# Mutating a minibinder against a putative WhiB transcription factor

The target is a putative WhiB transcription factor from Mycobacteriaceae, and the sequence used may cover just one domain.

Target sequence: MSRTLGSSPRVSPCPPCHAEPDRWFDREDRSVALRGCLACPVRGWCAREALRTRACWGMWAGVWIDGQHRDAIGYLRSVAAAPLTPVVLHRPNSMADKVAPQRRYASASPHALIAARSSGHCEVMLDGCRYSGDVLLSRITGFPEPDLPTAAHGFLACTPCQSRLEQPARIAVRELGYRLHSPTEALTAPFYWRQSGWAILDPGGQLHASTGARHRRAS

The site consists mostly of loops. One carries target Arg103 and Ala106, and another runs through Phe143, Asp147 and Pro149. Target helices contribute His153, Pro183, Thr184 and Leu187, while Asp202, in a strand, leads into a loop at Pro203 and Gly204.

Starting binder, 69 residues: LEEEALILAGIKPKYFKSVEELRKFVRYLLEFYFPGKDYSKEYVDAVIEYAAEKNNPENAEIARKLLKQ

Computed backbone of the complex, before any changes:
């Protein structure tokens, strides 16, 4: 039951949910649907539509709604307000398109940006994952969660995944990007996103695929 | 200068082990949020000092101490 973006801006490519809309309503496909929404060029617009229509089920703008629209409101508002992947639109003035500053990314708190990036869901997804974003964890040893300087420095986890990350497997935790030693390291260290691929977490709450880091780690 | 300092308002200098780590971190954030500018060491230091002065007296003193190294 994906919402078609009726008068939405013309973008290329089309939103990922248009190709296989049933996957955006299937609990088993949440990880795939979420990845699509995080890359969606109209994600902010989609979040505003979900709020306007009081969407009650499915993946909307990267936020999974399980009958509890009230619980999704905070996450949807964070997505609607947060700096998102810029929408590529044809514009009458190409200079305005090319000089759009990233200042809007700087206006959101790190916690709000992480909420938008995660859509309120676990970002680790180890075996036994409950899918929920129960806790905010710092990527940096000794760096408390209230003091995170950017969205690249923390992530959400469900309680079972948090417990797994606290078990003695320190090389795996560091190698997967979940526990690092310095704030600067987090800006370049790959993060094994939801057990499905490597990503660089940027300060503005975006994900960038990281295939080069996998080659370095695999060698 | 003032816009750049506001971006850094949440950064706590005590979590950096050296002035060079703080400069690298601040330069990266400046390039990320305000691309297309060339950020000299002197400009980065000026931003750190301005942000610390506007932000929190304890952090301001820590930042000044680091920058004197």
């Amino acid at each position: 039951m994906s919402r078609t973006l009726g008068s939405s801006p013309r973008v290329s490519p089309c939103p990922p949910c248009h190709a296989e809309p049933d996957r955006w309503f299937d609990r088993e496909d949440r990880s795939v649907a979420l990845r699509g929404c995080l890359a969606c060029p109209v994600r902010g617009w989609c979040a505003r539509e979900a709020l306007r229509t009081r969407a009650c089920w499915g993946m909307w703008a990267g936020v999974w709604i399980d009958g509890q629209h009230r619980d999704a409101i905070g996450y949807l508002r964070s997505v609607a307000a947060a700096p998102l992947t810029p929408v590529v639109l044809h514009r009458p003035n190409s200079m305005a398109d090319k000089v759009a500053p990233q200042r809007r990314y700087a206006s959101a708190s790190p916690h709000a940006l992480i909420a938008a990036r995660s859509s309120g869901h676990c970002e680790v997804m180890l075996d036994g994952c409950r899918y929920s974003g129960d806790v905010l964890l710092s990527r940096i040893t000794g760096f408390p969660e209230p003091d995170l300087p950017t969205a690249a420095h923390g992530f959400l986890a469900c309680t079972p995944c948090q417990s797994r990350l606290e078990q003695p497997a320190r090389i795996a935790v560091r190698e997967l990007g979940y526990r690092l030693h310095s704030p600067t390291e987090a800006l370049t260290a790959p993060f094994y996103w939801r057990q499905s691929g490597w990503a660089i977490l940027d300060p503005g709450g975006q994900l960038h695929a990281s295939t080069g880091a996998r080659h370095r780690r695999a060698s | 200068l003032e816009e750049e300092a506001l971006i850094l308002a949440g950064i706590k200098p005590k979590y950096f082990k050296s002035v060079e780590e703080l400069r690298k971190f601040v330069r990266y954030l400046l390039e990320f949020y305000f691309p297309g500018k060339d950020y000299s060491k002197e400009y980065v230091d000026a931003v750190i000092e301005y942000a610390a002065e506007k932000n929190n007296p304890e952090n301001a003193e820590i930042a000044r101490k680091l920058l004197k190294q």

Every structure and every verdict on binding here comes from a computed prediction of the interface, not from measurement. Each candidate is made from the incumbent, the best design so far, and compared with it.

## Candidate 1: E3K/F32H

With E3K/F32H, predicted binding is much weaker. In the incumbent, Glu3 of the first helix forms a salt bridge with target Arg103, and Phe32 of the second helix lies against target Asp202, Pro203 and Gly204. The candidate has no reliable pose, so the explanation is an inference. Lysine would place a positive charge beside the arginine, and histidine would offer the proline a smaller, more polar ring. Either mutation could be responsible.

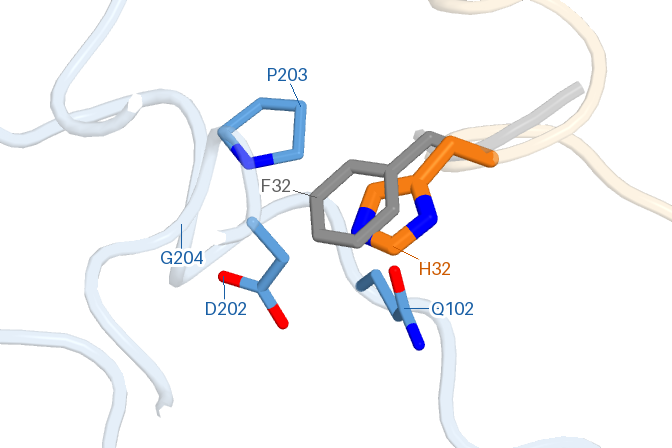
F32H is overlaid on the incumbent's pose near target Gln102, Asp202, Pro203 and Gly204, with the old side chain gray, the new one orange and target residues blue. Throughout, dashed lines are the polar contacts of just the one model drawn; the text follows the consensus of the predictions, so the two can differ.

## Candidate 2: E21L/F25I

E21L/F25I weakens predicted binding sharply. Both positions lie in the binder's second helix, where Glu21 only grazes target Ser182 and Thr184, while Phe25 nestles among target Pro149, His153, Pro183, Thr184 and Leu187. The new contacts cannot be placed with confidence. Isoleucine branches close to the backbone and may fit this patch poorly, but its effect cannot be separated from the loss of the glutamate.

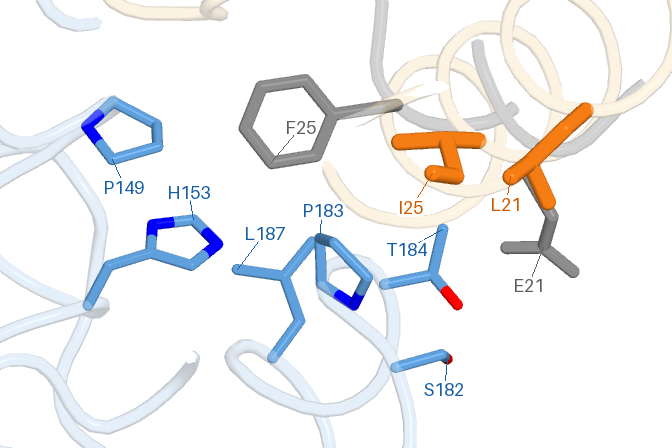
E21L/F25I is shown with target Pro149, His153, Ser182, Pro183, Thr184 and Leu187.

## Candidate 3: E21L/Y28F

Predicted binding for E21L/Y28F is far weaker. Binder Tyr28, also in the second helix, rests on target Leu187 and Pro203, and phenylalanine removes only its hydroxyl. No dependable pose emerges. E21L is shared with the previous candidate and so comes under suspicion, although its marginal contacts do not explain such a loss and it is not tested alone.

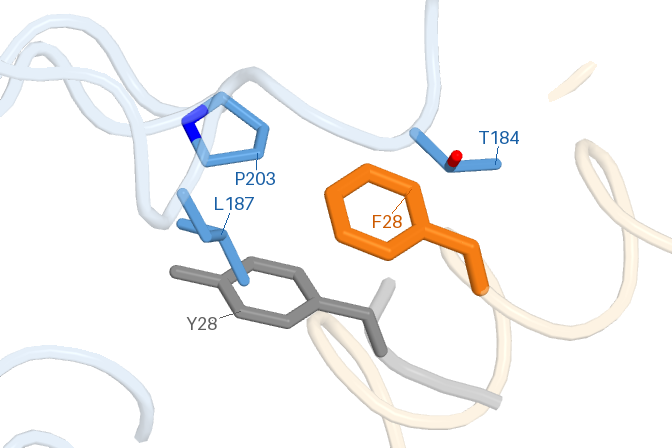
Y28F appears beside target Thr184, Leu187 and Pro203.

## Candidate 4: F34K

F34K gives weaker predicted binding. Binder Phe34 sits in the loop after the second helix and leans on target Arg103. Aromatic rings generally pair well with arginine, whereas lysine brings a like charge. Lost packing and repulsion are both plausible causes, though the candidate's placement is too uncertain to confirm either.

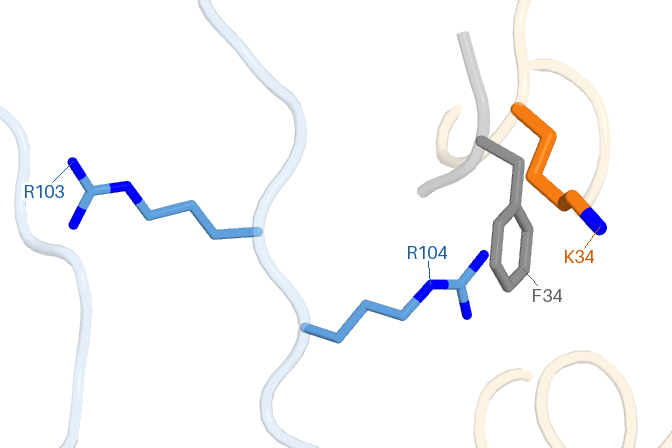
F34K is drawn with target Arg103 and Arg104.

## Candidate 5: L29Q/Y33L

The pair L29Q/Y33L makes predicted binding weaker. On the incumbent's second helix, Leu29 touches target Thr150 and Pro203, and Tyr33 touches target Tyr105 and Ala106. Glutamine would bring a polar amide into a largely nonpolar contact, and leucine would shorten the reach of binder position 33. Without a trustworthy pose or separate tests, neither takes the blame alone.

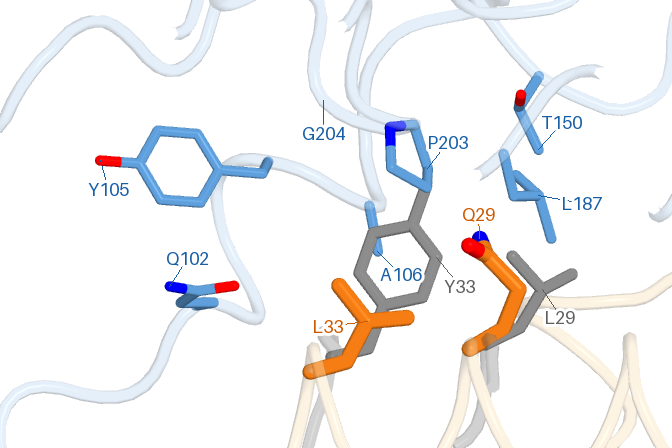
L29Q/Y33L is superimposed on the incumbent's pose near target Tyr105, Ala106, Thr150 and Pro203.

## Candidate 6: F25N

F25N leaves predicted binding much weaker. The binder loses the ring that spans target Pro149, His153 and the helix bearing Pro183 and Leu187, and it no longer docks convincingly. This single mutation shows that binder position 25 matters in its own right. Asparagine is probably too small and polar for the patch, since burying an amide is costly without hydrogen-bond partners.

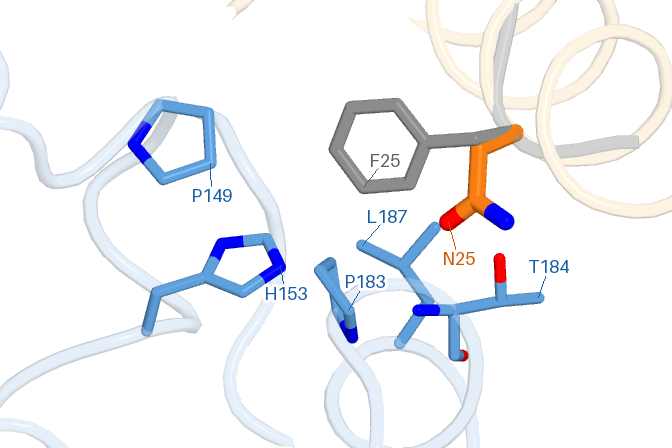
F25N is overlaid on the incumbent's pose among target Pro149, His153, Pro183, Thr184 and Leu187.

## Candidate 7: G10N

After G10N, predicted binding is essentially unchanged. Binder Gly10 lies in a loop and has no consistent contact with the target. Asparagine reaches target Pro110 and Pro149, but the binder shifts and its Phe32 loses touch with target Gly204. The gain and loss may cancel, and the mutation is not kept.

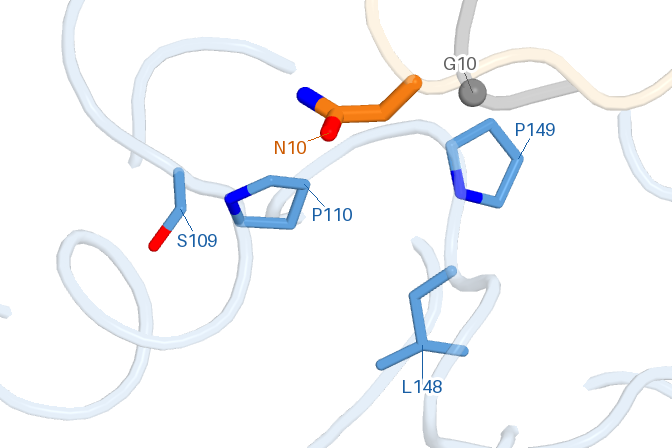
G10N is shown with target Ser109, Pro110, Leu148 and Pro149.

## Candidate 8: Y28D

Y28D produces far weaker predicted binding. The binder's tyrosine ring covers target Leu187 and Pro203, and no clear pose is found once it is replaced. Aspartate is short and charged, so it probably leaves that nonpolar surface uncovered while finding no partner for its charge. It is also generally unfavorable within a helix.

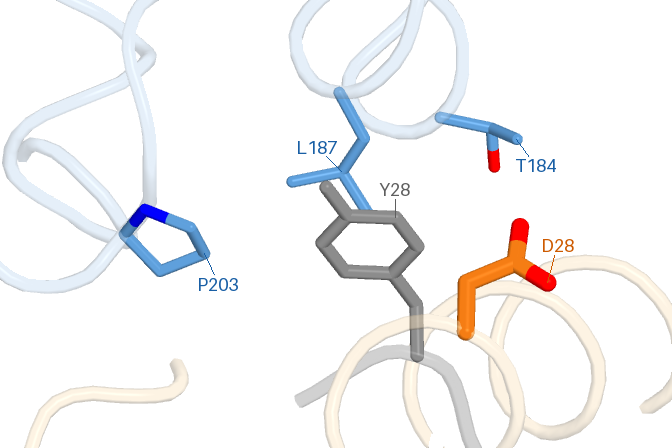
Y28D is drawn against target Thr184, Leu187 and Pro203.

## Candidate 9: L29Y

Predicted binding becomes much weaker with L29Y. Binder Leu29 fits against target Thr150 and Pro203, where a long, rigid tyrosine may be too bulky. The candidate's pose is unresolved, so crowding remains an inference. A preference for a medium-sized nonpolar side chain would also fit the result for L29Q/Y33L.

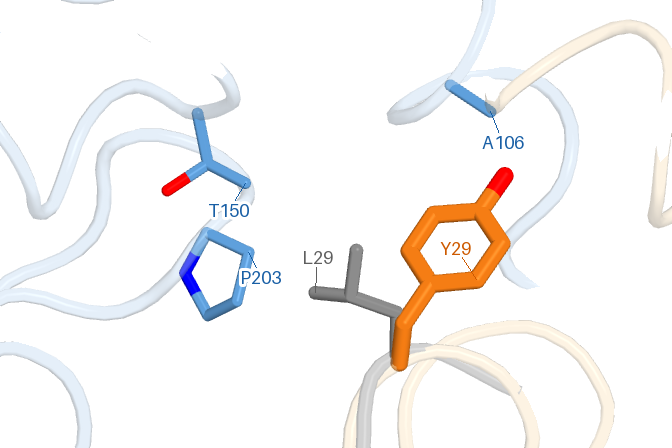
L29Y is superimposed on the incumbent's pose beside target Ala106, Thr150 and Pro203.

## Candidate 10: K12Y/Y15V

Together, K12Y/Y15V makes predicted binding far weaker. Both binder residues lie in a loop facing target Asp147. Lys12 forms a salt bridge with that aspartate, while Tyr15 hydrogen-bonds to it and lies against target Phe143 and Pro144. The candidate cannot be placed reliably. Its loop gains bulk at one position and loses a ring and hydroxyl at the other, and either change might spoil the fit.

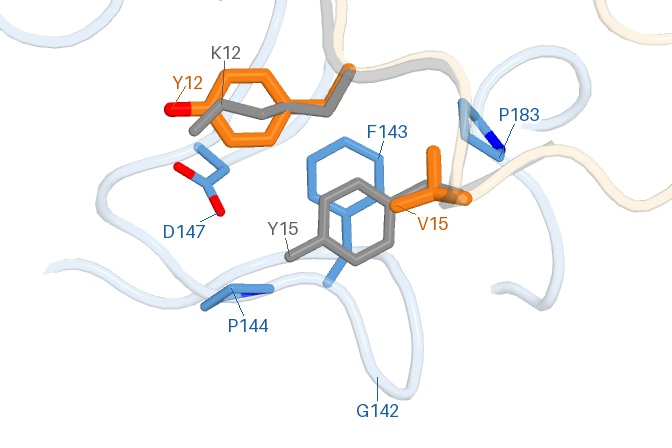
K12Y/Y15V is overlaid on the incumbent's pose near target Gly142, Phe143, Pro144, Asp147 and Pro183.

## Candidate 11: Y15V

On its own, Y15V yields weaker predicted binding. The pose is again uncertain, but valine's side chain cannot hydrogen-bond to target Asp147 and is probably too short to cover Phe143 and Pro144. The loss is smaller than for K12Y/Y15V, suggesting that tyrosine at binder position 12 adds harm, at least alongside the valine.

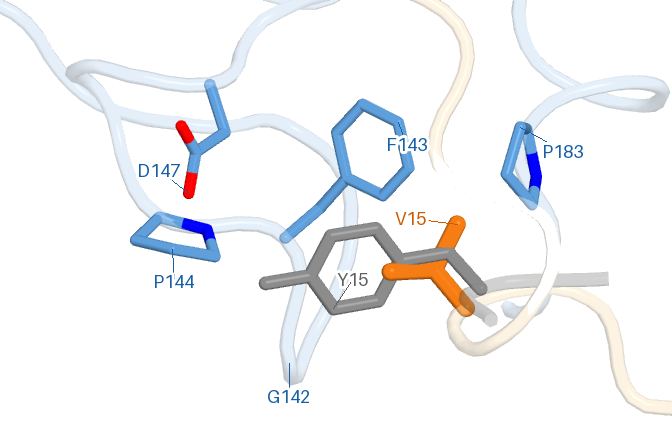
Y15V appears with target Gly142, Phe143, Pro144, Asp147 and Pro183.

## Candidate 12: Y33W

With Y33W, predicted binding is stronger, and this candidate replaces the starting design as the incumbent. At the end of the binder's second helix, tryptophan keeps the tyrosine's contacts with target Tyr105 and Ala106 and also reaches Pro203 and Gly204. Binder Tyr28 meanwhile loses contact with target Pro203. The larger ring probably helps by bridging two target loops.

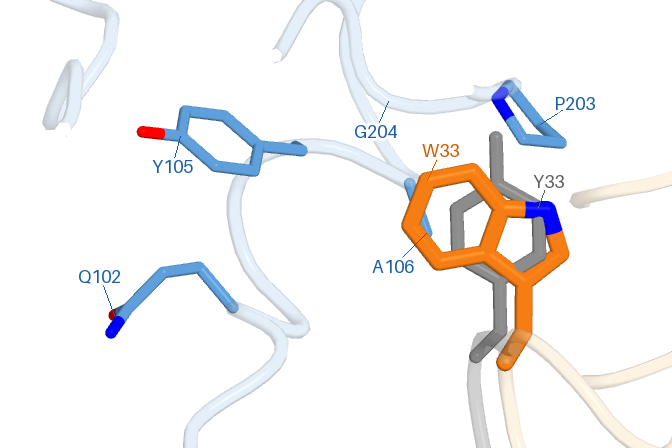
Y33W is shown among target Gln102, Tyr105, Ala106, Pro203 and Gly204.

## Candidate 13: F25L/Y28L

F25L/Y28L strengthens predicted binding, and both mutations join Y33W in the incumbent. Binder Leu25 meets the same target residues as the phenylalanine, while Leu28 keeps target Leu187 and adds Thr184. The binder also moves: its Phe16 gains target Phe143, and its Trp33 trades target Tyr105 for Gln102.

Aromatic rings are therefore dispensable at this pair of positions. Leucine stays nonpolar, unlike the asparagine and aspartate tried earlier, and its smaller size may let the helix settle more favorably. Neither mutation can be credited separately.

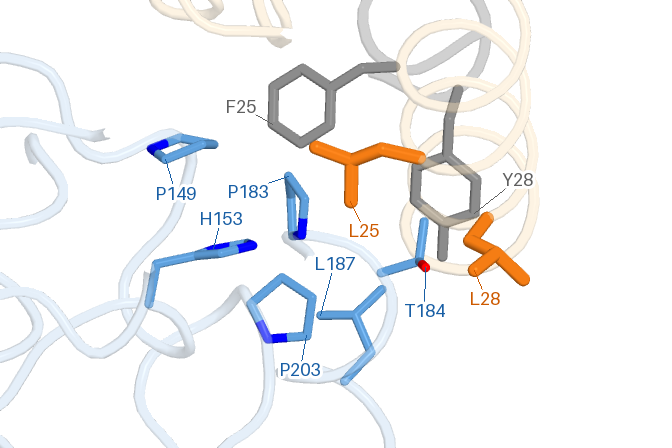
F25L/Y28L is drawn with target Pro149, His153, Pro183, Thr184, Leu187 and Pro203.

## Candidate 14: K12Q

K12Q gives stronger predicted binding and is carried into the incumbent. In the binder's loop, glutamine still lies against target Asp147, but the lysine's salt bridge is gone. The contacts do not explain the gain. Exposed salt bridges often contribute little because water competes for both charges, which may be why this one can be spared.

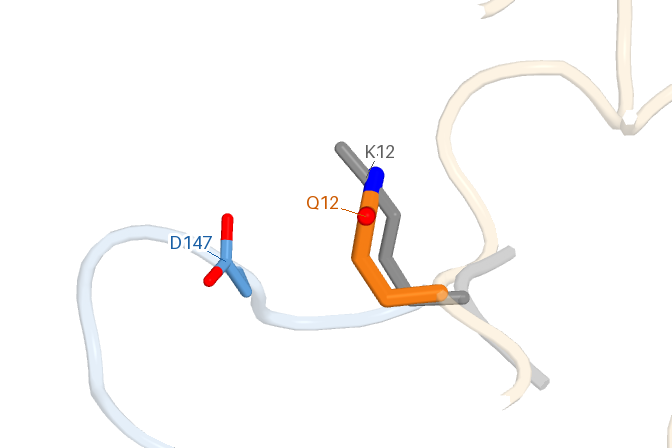
K12Q is shown beside target Asp147.

## Candidate 15: L28M

L28M leaves predicted binding about the same. Methionine on the binder's second helix touches target Thr184 and Leu187 just as leucine does, so this surface appears to accept either nonpolar side chain. The incumbent keeps Leu28.

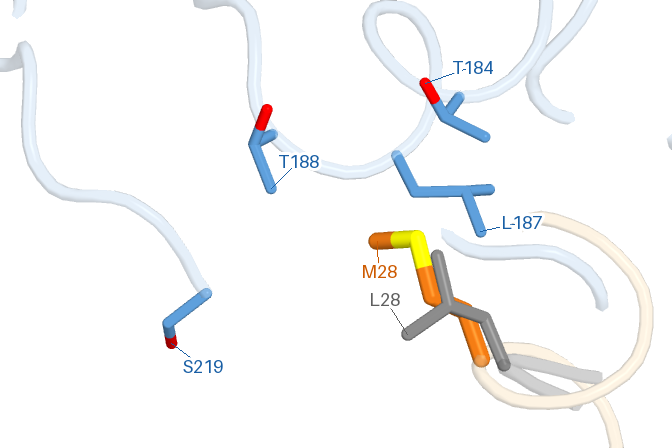
L28M appears with target Thr184, Leu187, Thr188 and Ser219.

## The resulting design: K12Q/F25L/Y28L/Y33W

The best design overall is candidate 14, carrying K12Q/F25L/Y28L/Y33W. Its predicted binding is much stronger than that of the starting binder, and its interface is modelled with confidence.

Final sequence: LEEEALILAGIQPKYFKSVEELRKLVRLLLEFWFPGKDYSKEYVDAVIEYAAEKNNPENAEIARKLLKQ

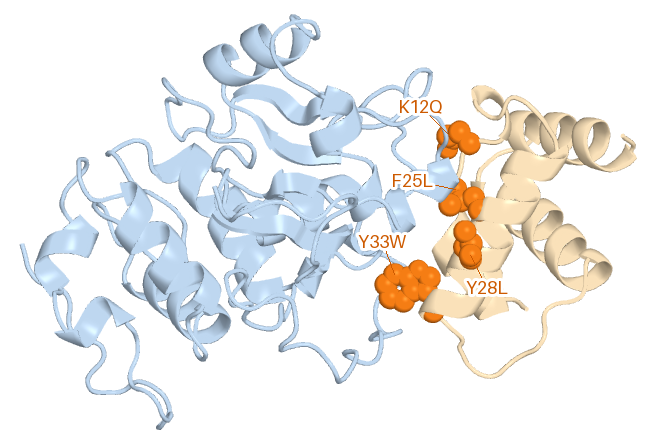
The whole complex shows the target in pale blue and the binder in pale orange, with the K12Q/F25L/Y28L/Y33W side chains as orange spheres.

## What this target wants from a binder

The predictions favor a nonpolar face on the binder's second helix. In the final model, Leu25 sits against target Pro149, Pro183, Thr184 and Leu187, and binder position 28 covers the last two, with leucine and methionine serving about equally. Binder Leu29 fits against target Thr150 and Pro203.

Aromatic side chains are favored at the end of that helix and just beyond it. Binder Trp33 spans target Arg103, Pro203 and Gly204 in the final model and makes a backbone hydrogen bond to the arginine, which binder Phe34 also contacts. Binder Phe32 and the salt bridge from binder Glu3 to target Arg103 remain, though they are tested only together. Opposite target Asp147, the predictions favor tyrosine at binder position 15 and glutamine over lysine at 12.

The predictions argue against short polar or charged side chains at binder positions 25 and 28, tyrosine at 29, valine at 15 and lysine at 34. Other unfavorable mutations, including E21L and F25I, appear only in pairs, so their individual costs remain uncertain.